A helical minibinder against ADP-ribosylation factor

The target, the small GTPase ADP-ribosylation factor: MGITQSSLWDFFVSKLVGTKERRIVMVGLDAAGKTTILYKLKLGENVITIPTIGFNVERVDYKNISFTIWDIGGQDKIRSLWRHYYQNTNAIIFVVDSADVSRLDLARDELHKLLREDELRDSALLVFANKQDLPTAVSAAEVTDKMGLYQLRPQRPWYIQSCCATTGDGLYEGLDWLSTTLNKMK

The starting binder, 65 residues long: GEEEYRRFQRALVAFGKRSARDINNGVDPEEVYARSKKFAKKYSKFGVTVYDVLLVVIAAYQANQ

Computed backbone of the complex, before any changes:
């Protein structure tokens, strides 16, 4: 069954509107497909966004939901600023370029460094194994292994979803898991 | 109105750029956090939170790397 952009956003929002405050951060290495996923979410006319200021940060606010994306990696000088930001984060969406095999170790290291933050101990993790349409992409099972997802704390809810951001394939399934999971969390 | 909001946007961008430059020049990021709280309080009528300000600082810092 095909889902339009407005249907995907309407679905995700409808499951979360009227719940407690929800801060969701989408991160990943540069070029992993984060901006393409944001565009596929197709934010509705009711969504208030902060202006894009020419950097790799975009934010969407709608009622009790705040959704932000940025590039992660190699920024030890500003790590304490990230900690202050993470204090109210309920979910992490980590986007992986499944075809960028040479950087999977870096992505793994950055993910685990991020998840060691005390501020994120209770956050849910959704991993998008993106770019599965490319012939060089490794499978979601291989991404799971290389990202060390089975090594995560047992208390952390996590899920990995194969996707192709450019077509939208897999995005509904990942966001369905995330919204269901967030509704179960205290 | 609209002109007041545009002034806020310019102030936010300028704040982010100055803060990123200061971090590169050795200012303690915790001092930048304190400044970000004050900025967010000053402009709170536009709905900006300290977290919004921090995102702009982080983005400006990343753009300079």
């Amino acid at each position: 069954m095909g889902i339009t952009q407005s249907s995907l956003w309407d679905f995700f929002v409808s499951k979360l509107v009227g719940t407690k405050e929800r801060r969701i951060v989408m991160v990943g290495l540069d070029a992993a497909g984060k901006t393409t996923i944001l565009y596929k979410l197709k934010l509705g006319e009711n969504v208030i966004t902060i202006p894009t200021i020419g950097f790799n940060v975009e934010r969407v606010d709608y009622k009790n939901i705040s959704f932000t994306i940025w590039d992660i990696g190699g920024q030890d000088k500003i790590r304490s600023l990230w900690r202050h930001y993470y204090q109210n984060t309920n979910a992490i969406i980590f986007v992986v370029d499944s075809a960028d095999v040479s950087r999977l170790d870096l992505a793994r290291d950055e993910l685990h460094k991020l998840l060691r933050e005390d501020e994120l101990r209770d956050s849910a993790l959704l991993v998008f194994a993106n770019k599965q349409d490319l012939p060089t992409a490794v499978s979601a099972a291989e991404v799971t292994d290389k990202m060390g997802l089975y090594q995560l704390r047992p208390q952390r809810p996590w899920y990995i979803q194969s996707c192709c951001a450019t077509t939208g394939d897999g995005l509904y399934e990942g966001l369905d898991w995330l919204s269901t999971t967030l509704n179960k969390m205290k | 109105g609209e002109e007041e909001y545009r002034r806020f946007q310019r102030a936010l961008v300028a704040f982010g750029k100055r803060s990123a430059r200061d971090i590169n020049n050795g200012v303690d990021p915790e001092e930048v956090y304190a400044r970000s709280k004050k900025f967010a309080k000053k402009y709170s009528k536009f709905g900006v939170t300290v977290y919004d300000v921090l995102l702009v600082v982080i983005a400006a810092y990343q753009a300079n790397q």

The site on the target spanned a loop with Ile50, Pro51 and Ile53, strands with Arg23, Val57, Arg59 and Trp70, and a stretch from Gln75 to Tyr85 that ended in a helix. The binder met it mainly with its third helix, supported by the other two. All structures and binding effects described here were computed, and none was measured.

The first variant carried Y51Q, in the binder's third helix. Tyr51 had rested against the target's Arg23 and Tyr85 and hydrogen-bonded to Asn88. The edit was predicted to strengthen binding and was carried forward. Gln51 touched only Tyr85, which the binder's Leu54 now reached too. Removing the ring may have let the helix settle, though the contacts did not clearly explain the gain.

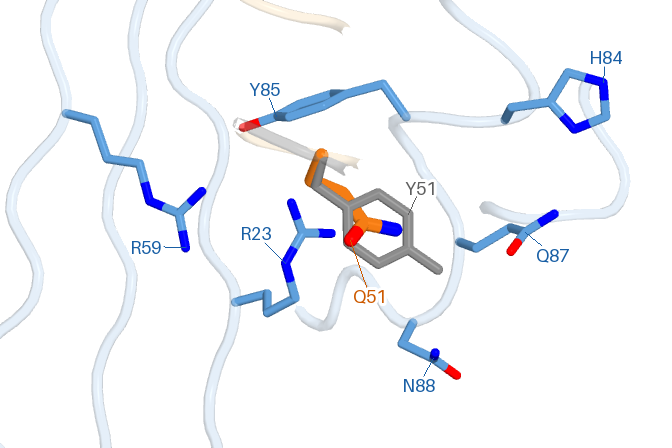
Y51Q near the target's Arg23, Tyr85 and Asn88, with the old side chain gray, the new one orange and target residues blue. Only one of the repeated predictions is pictured each time, with dashes for its possible hydrogen bonds; the text counts only contacts that most of the models share.

Farther along that helix, Q62M replaced a glutamine that hydrogen-bonded to the target's Gln75 and the backbone of Asp71. This variant ranked higher and became the running best. Met62 lay against the target's Asn56, Val57, Trp70 and Gln75. A flexible, nonpolar chain plausibly suited these partly hydrophobic surroundings.

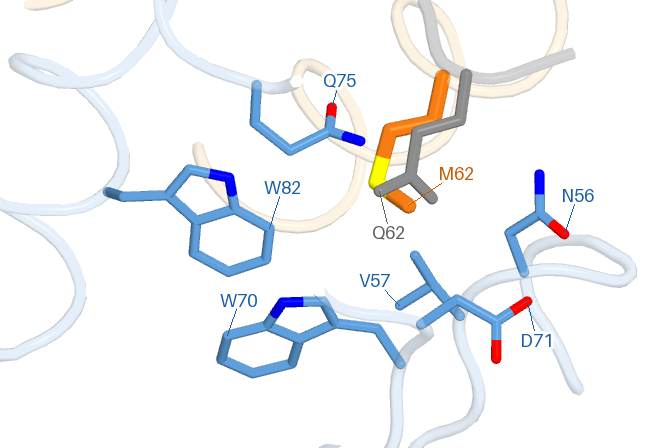
Q62M among the target's Asn56, Val57, Trp70, Asp71 and Gln75.

In the second helix, E30L changed a glutamate that hydrogen-bonded to the target's Ser80 and His84. It was predicted to weaken binding greatly. Leu30 merely leaned on Ser80, and its inability to form side-chain hydrogen bonds probably accounted for the drop.

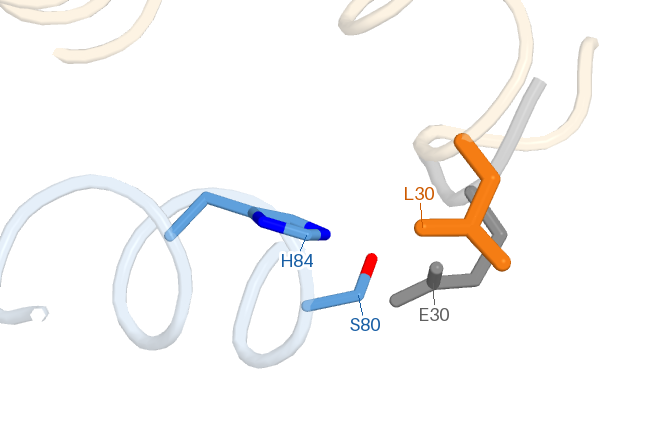
E30L beside the target's Ser80 and His84.

The next variant combined Y33I and M62Y. The binder's Tyr33 had covered the target's His84, while Met62 sat by Trp70 and its neighbors. The pair was predicted to be severely damaging. Ile33 touched the target's Ser80, Leu81 and His84, and Tyr62 reached Phe55, Trp70, Gly74 and Ile78 and hydrogen-bonded to Trp82. Meanwhile the binder's Glu30 lost its hydrogen bonds and Pro29 left the target's Leu81. The second helix may have shifted, but neither edit could be blamed alone.

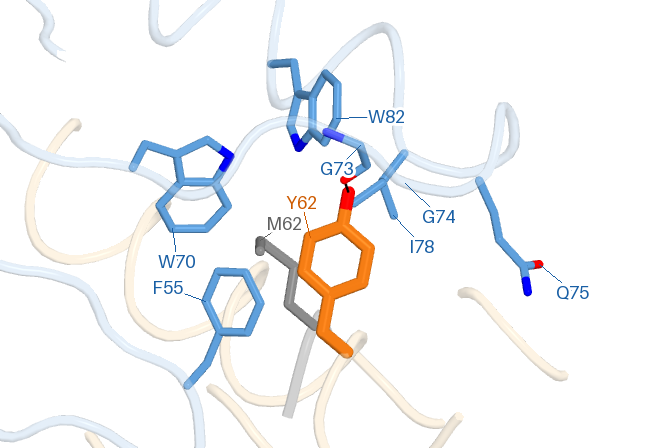
M62Y with the target's Phe55, Trp70, Gly74, Ile78 and Trp82.

E30R reversed the charge of the binder residue bonded to the target's Ser80 and His84. The variant ranked far lower. Arg30 only grazed Ser80, and new nonpolar contacts elsewhere did not compensate. A long hydrogen-bond donor was apparently a poor substitute for a carboxylate.

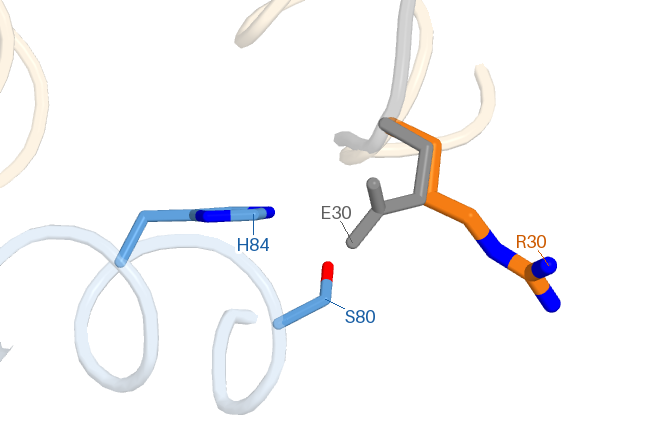
E30R beside the target's Ser80 and His84.

Next door, P29M replaced a proline that touched the target's Leu81. Predicted binding weakened. Met29 spread over Ile78, Ser80 and Leu81, but the binder's Glu30 lost its bond to Ser80, and Ile23 parted from the target's Lys77. The compact, rigid proline may have helped position its neighbor.

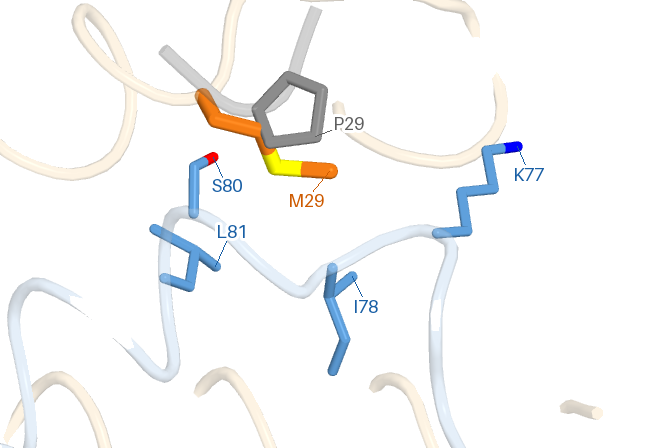
P29M near the target's Ile78, Ser80 and Leu81.

E30Q exchanged the carboxylate facing the target's Ser80 and His84 for an amide of similar size. The edit was predicted to be very damaging. Gln30 held on to His84 but not Ser80. Together with leucine and arginine, this suggested that the position needed the negative charge, the ability to bridge both partners, or both.

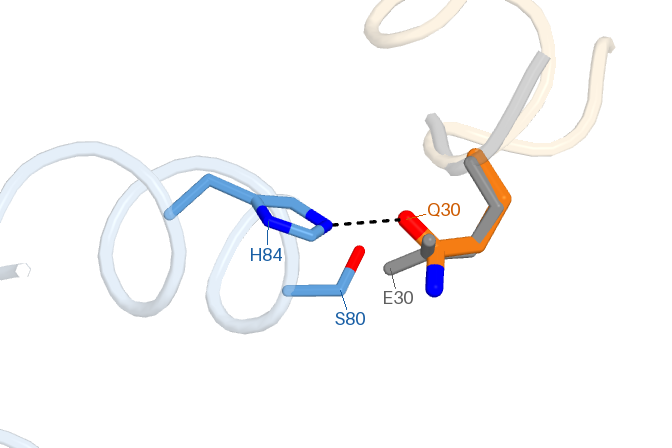
E30Q beside the target's Ser80 and His84.

Another variant joined I23L, in the first helix, with M62E. Ile23 had contacted the target's Lys77 and Ile78, and Met62 its Asn56, Val57, Trp70 and Gln75. The pair was predicted to be tolerated, with no clear gain, so the running best stood. Leu23 touched Ile78 and Leu81, Glu62 hydrogen-bonded to the backbone of Gln75, and the binder's Gly47 backbone bonded to the target's Arg59. These polar contacts may have offset the lost methionine packing, although the edits' separate effects were unknown.

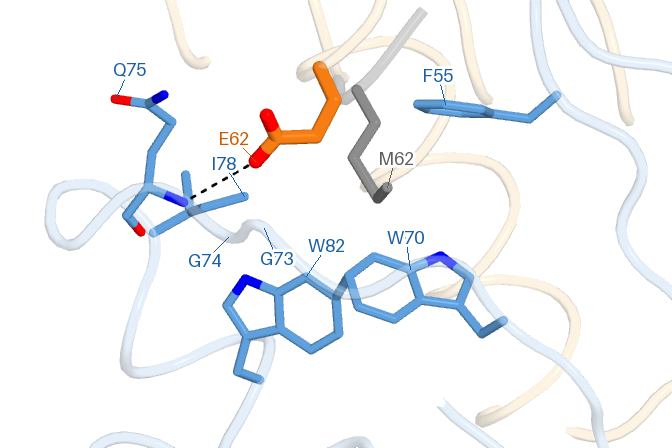
M62E with the target's Trp70, Gly74, Gln75 and Ile78.

Y61L removed a third-helix ring that lay against the target's Lys77 and Ile78. This variant ranked lower. Leu61 reached only Ile78, which the binder's Ile23 no longer touched, and Glu30 lost its bond to the target's Ser80. The broader tyrosine probably covered this loop better.

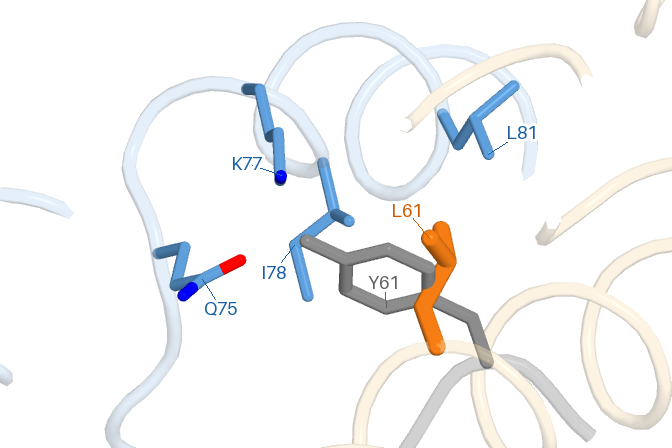
Y61L near the target's Lys77 and Ile78.

Q51S shortened the binder's glutamine next to the target's Tyr85. Predicted binding was about the same, and the edit was not kept. Ser51 still touched Tyr85, suggesting that the glutamine's amide had contributed little.

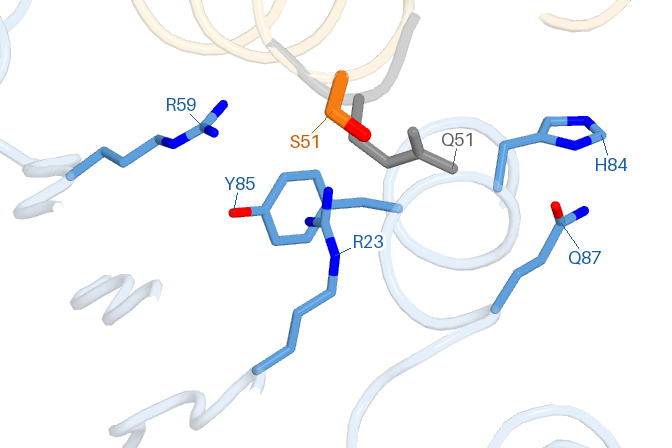
Q51S near the target's Arg23, Arg59 and Tyr85.

I58Y altered a binder isoleucine nestled among the target's Ile78, Leu81 and Trp82. A large loss of binding was predicted. Tyr58 kept Ile78, reached Trp70 and hydrogen-bonded to the backbone of Gly73, but gave up Leu81 and Trp82. The binder's Glu30 also lost the target's Ser80 while gaining a salt bridge to Arg83. The ring was probably too long for the hollow that isoleucine had filled.

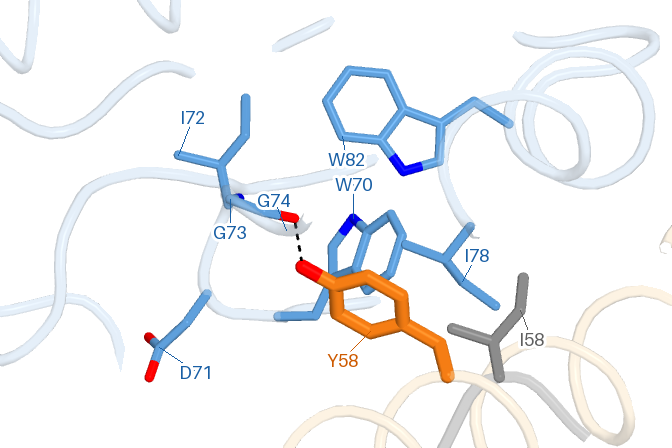
I58Y among the target's Trp70, Gly73, Ile78 and Trp82.

S44A and Q51R were then made together. The binder's Ser44, in the second helix, had no lasting contact with the target, and Gln51 touched its Tyr85. The combination was predicted to be advantageous and became the running best. Ala44 stayed clear of the target, while Arg51 lay along Arg23 and Tyr85 and hydrogen-bonded to Ser66, despite the nearby positive charges of Arg23 and Arg59. Arginine's reach may have helped, or alanine may have steadied its helix; no variant separated the two.

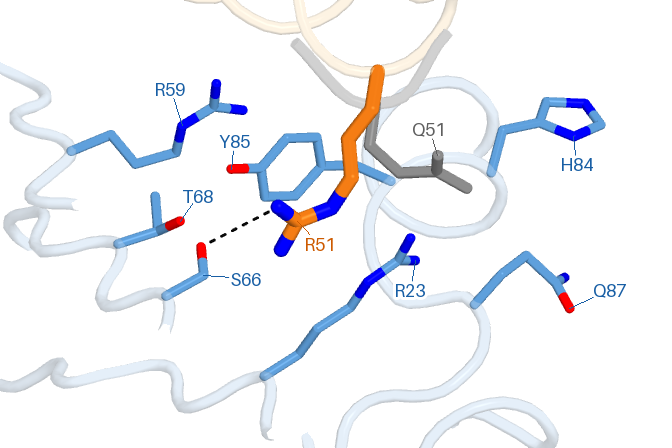
Q51R with the target's Arg23, Arg59, Ser66 and Tyr85.

M62L followed. In this running best, Met62 touched the target's Asn56, Trp70 and Gln75, and its backbone hydrogen-bonded to Asn56. The variant ranked about level and was not adopted. Leu62 retained only Gln75, so the contacts did not explain the tie, and methionine's wider reach appeared dispensable.

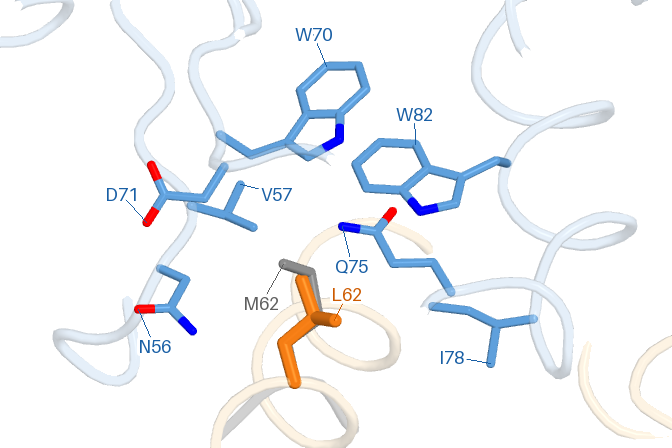
M62L near the target's Asn56, Trp70 and Gln75.

A59V enlarged a third-helix alanine that just brushed the target's Gly54 and Val57. It was predicted to weaken binding sharply. Val59 pressed against Phe55 and Val57, and the binder's Met62 lost the target's Trp70. The branched side chain may have acted as a wedge where there was little room.

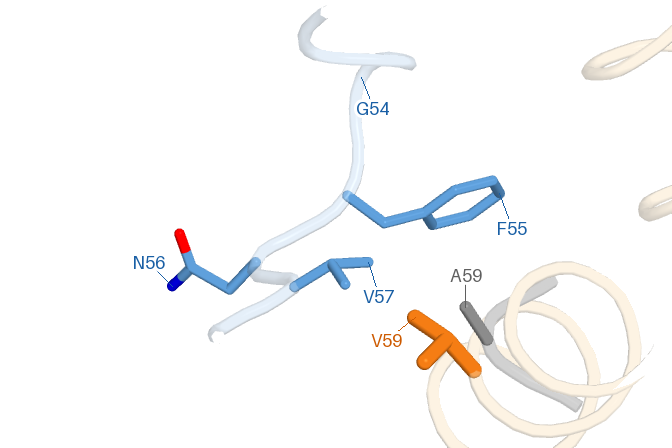
A59V facing the target's Gly54, Phe55 and Val57.

L54W replaced a binder leucine lying against the target's His84 and Tyr85. The edit was predicted to be damaging. Trp54 touched Leu81 and His84 and hydrogen-bonded to the Leu81 backbone, but left Tyr85. The binder's Ile23 and Ile58 both lost the target's Ile78, and Glu30 lost Ser80, suggesting that the bulky ring disturbed the surrounding fit.

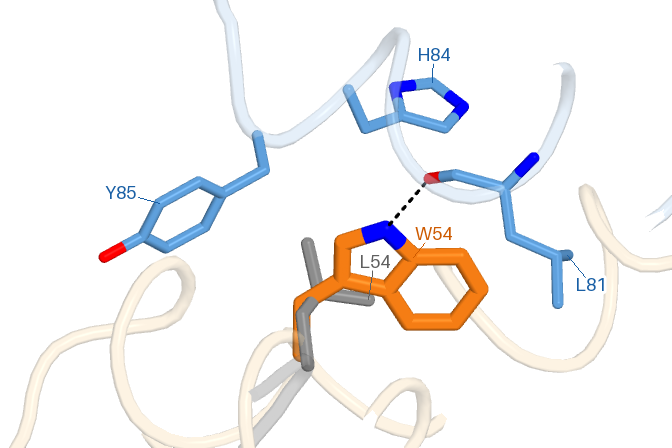
L54W against the target's Leu81, His84 and Tyr85.

The best design overall therefore differed from the start by S44A, Y51R and Q62M. It ranked far higher than the starting binder, and its interface was predicted with confidence.

The final sequence: GEEEYRRFQRALVAFGKRSARDINNGVDPEEVYARSKKFAKKYAKFGVTVRDVLLVVIAAYMANQ

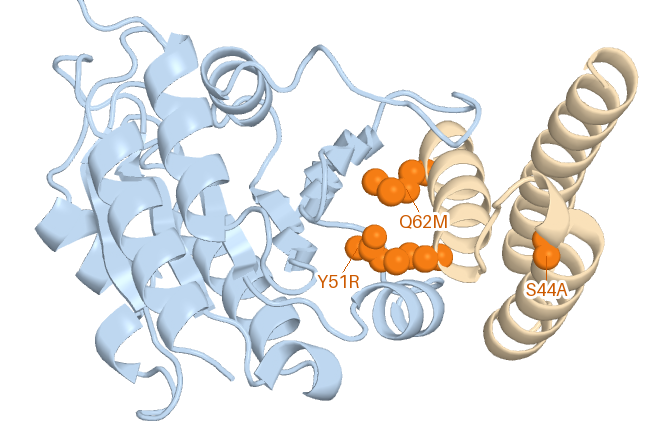
The final complex, with the target pale blue, the binder pale orange and the side chains that differ from the start as orange spheres.

The predictions favored a binder with a snug, largely nonpolar third helix. Ile58 filled the space among the target's Ile78, Leu81 and Trp82, Leu54 met His84 and Tyr85, and a small alanine suited binder position 59. The binder's Leu55 and Val56 covered the surface around the target's Ile50, and its Asp52 paired with Arg59, though none of these was varied. Around this core, the predictions favored glutamate at binder position 30 for the target's Ser80 and His84, proline at 29, and tyrosine at 61 for Lys77 and Ile78.

Binder positions 51 and 62 allowed more choice. Glutamine or serine was preferred to tyrosine at 51, and arginine ranked higher still when accompanied by Ala44. At 62, methionine was preferred to glutamine, and leucine matched it. What the predictions disfavored was added bulk at 29, 54, 58 or 59, trading the ring at 61 for leucine, and giving up the carboxylate at 30, even when the replacement brought new contacts.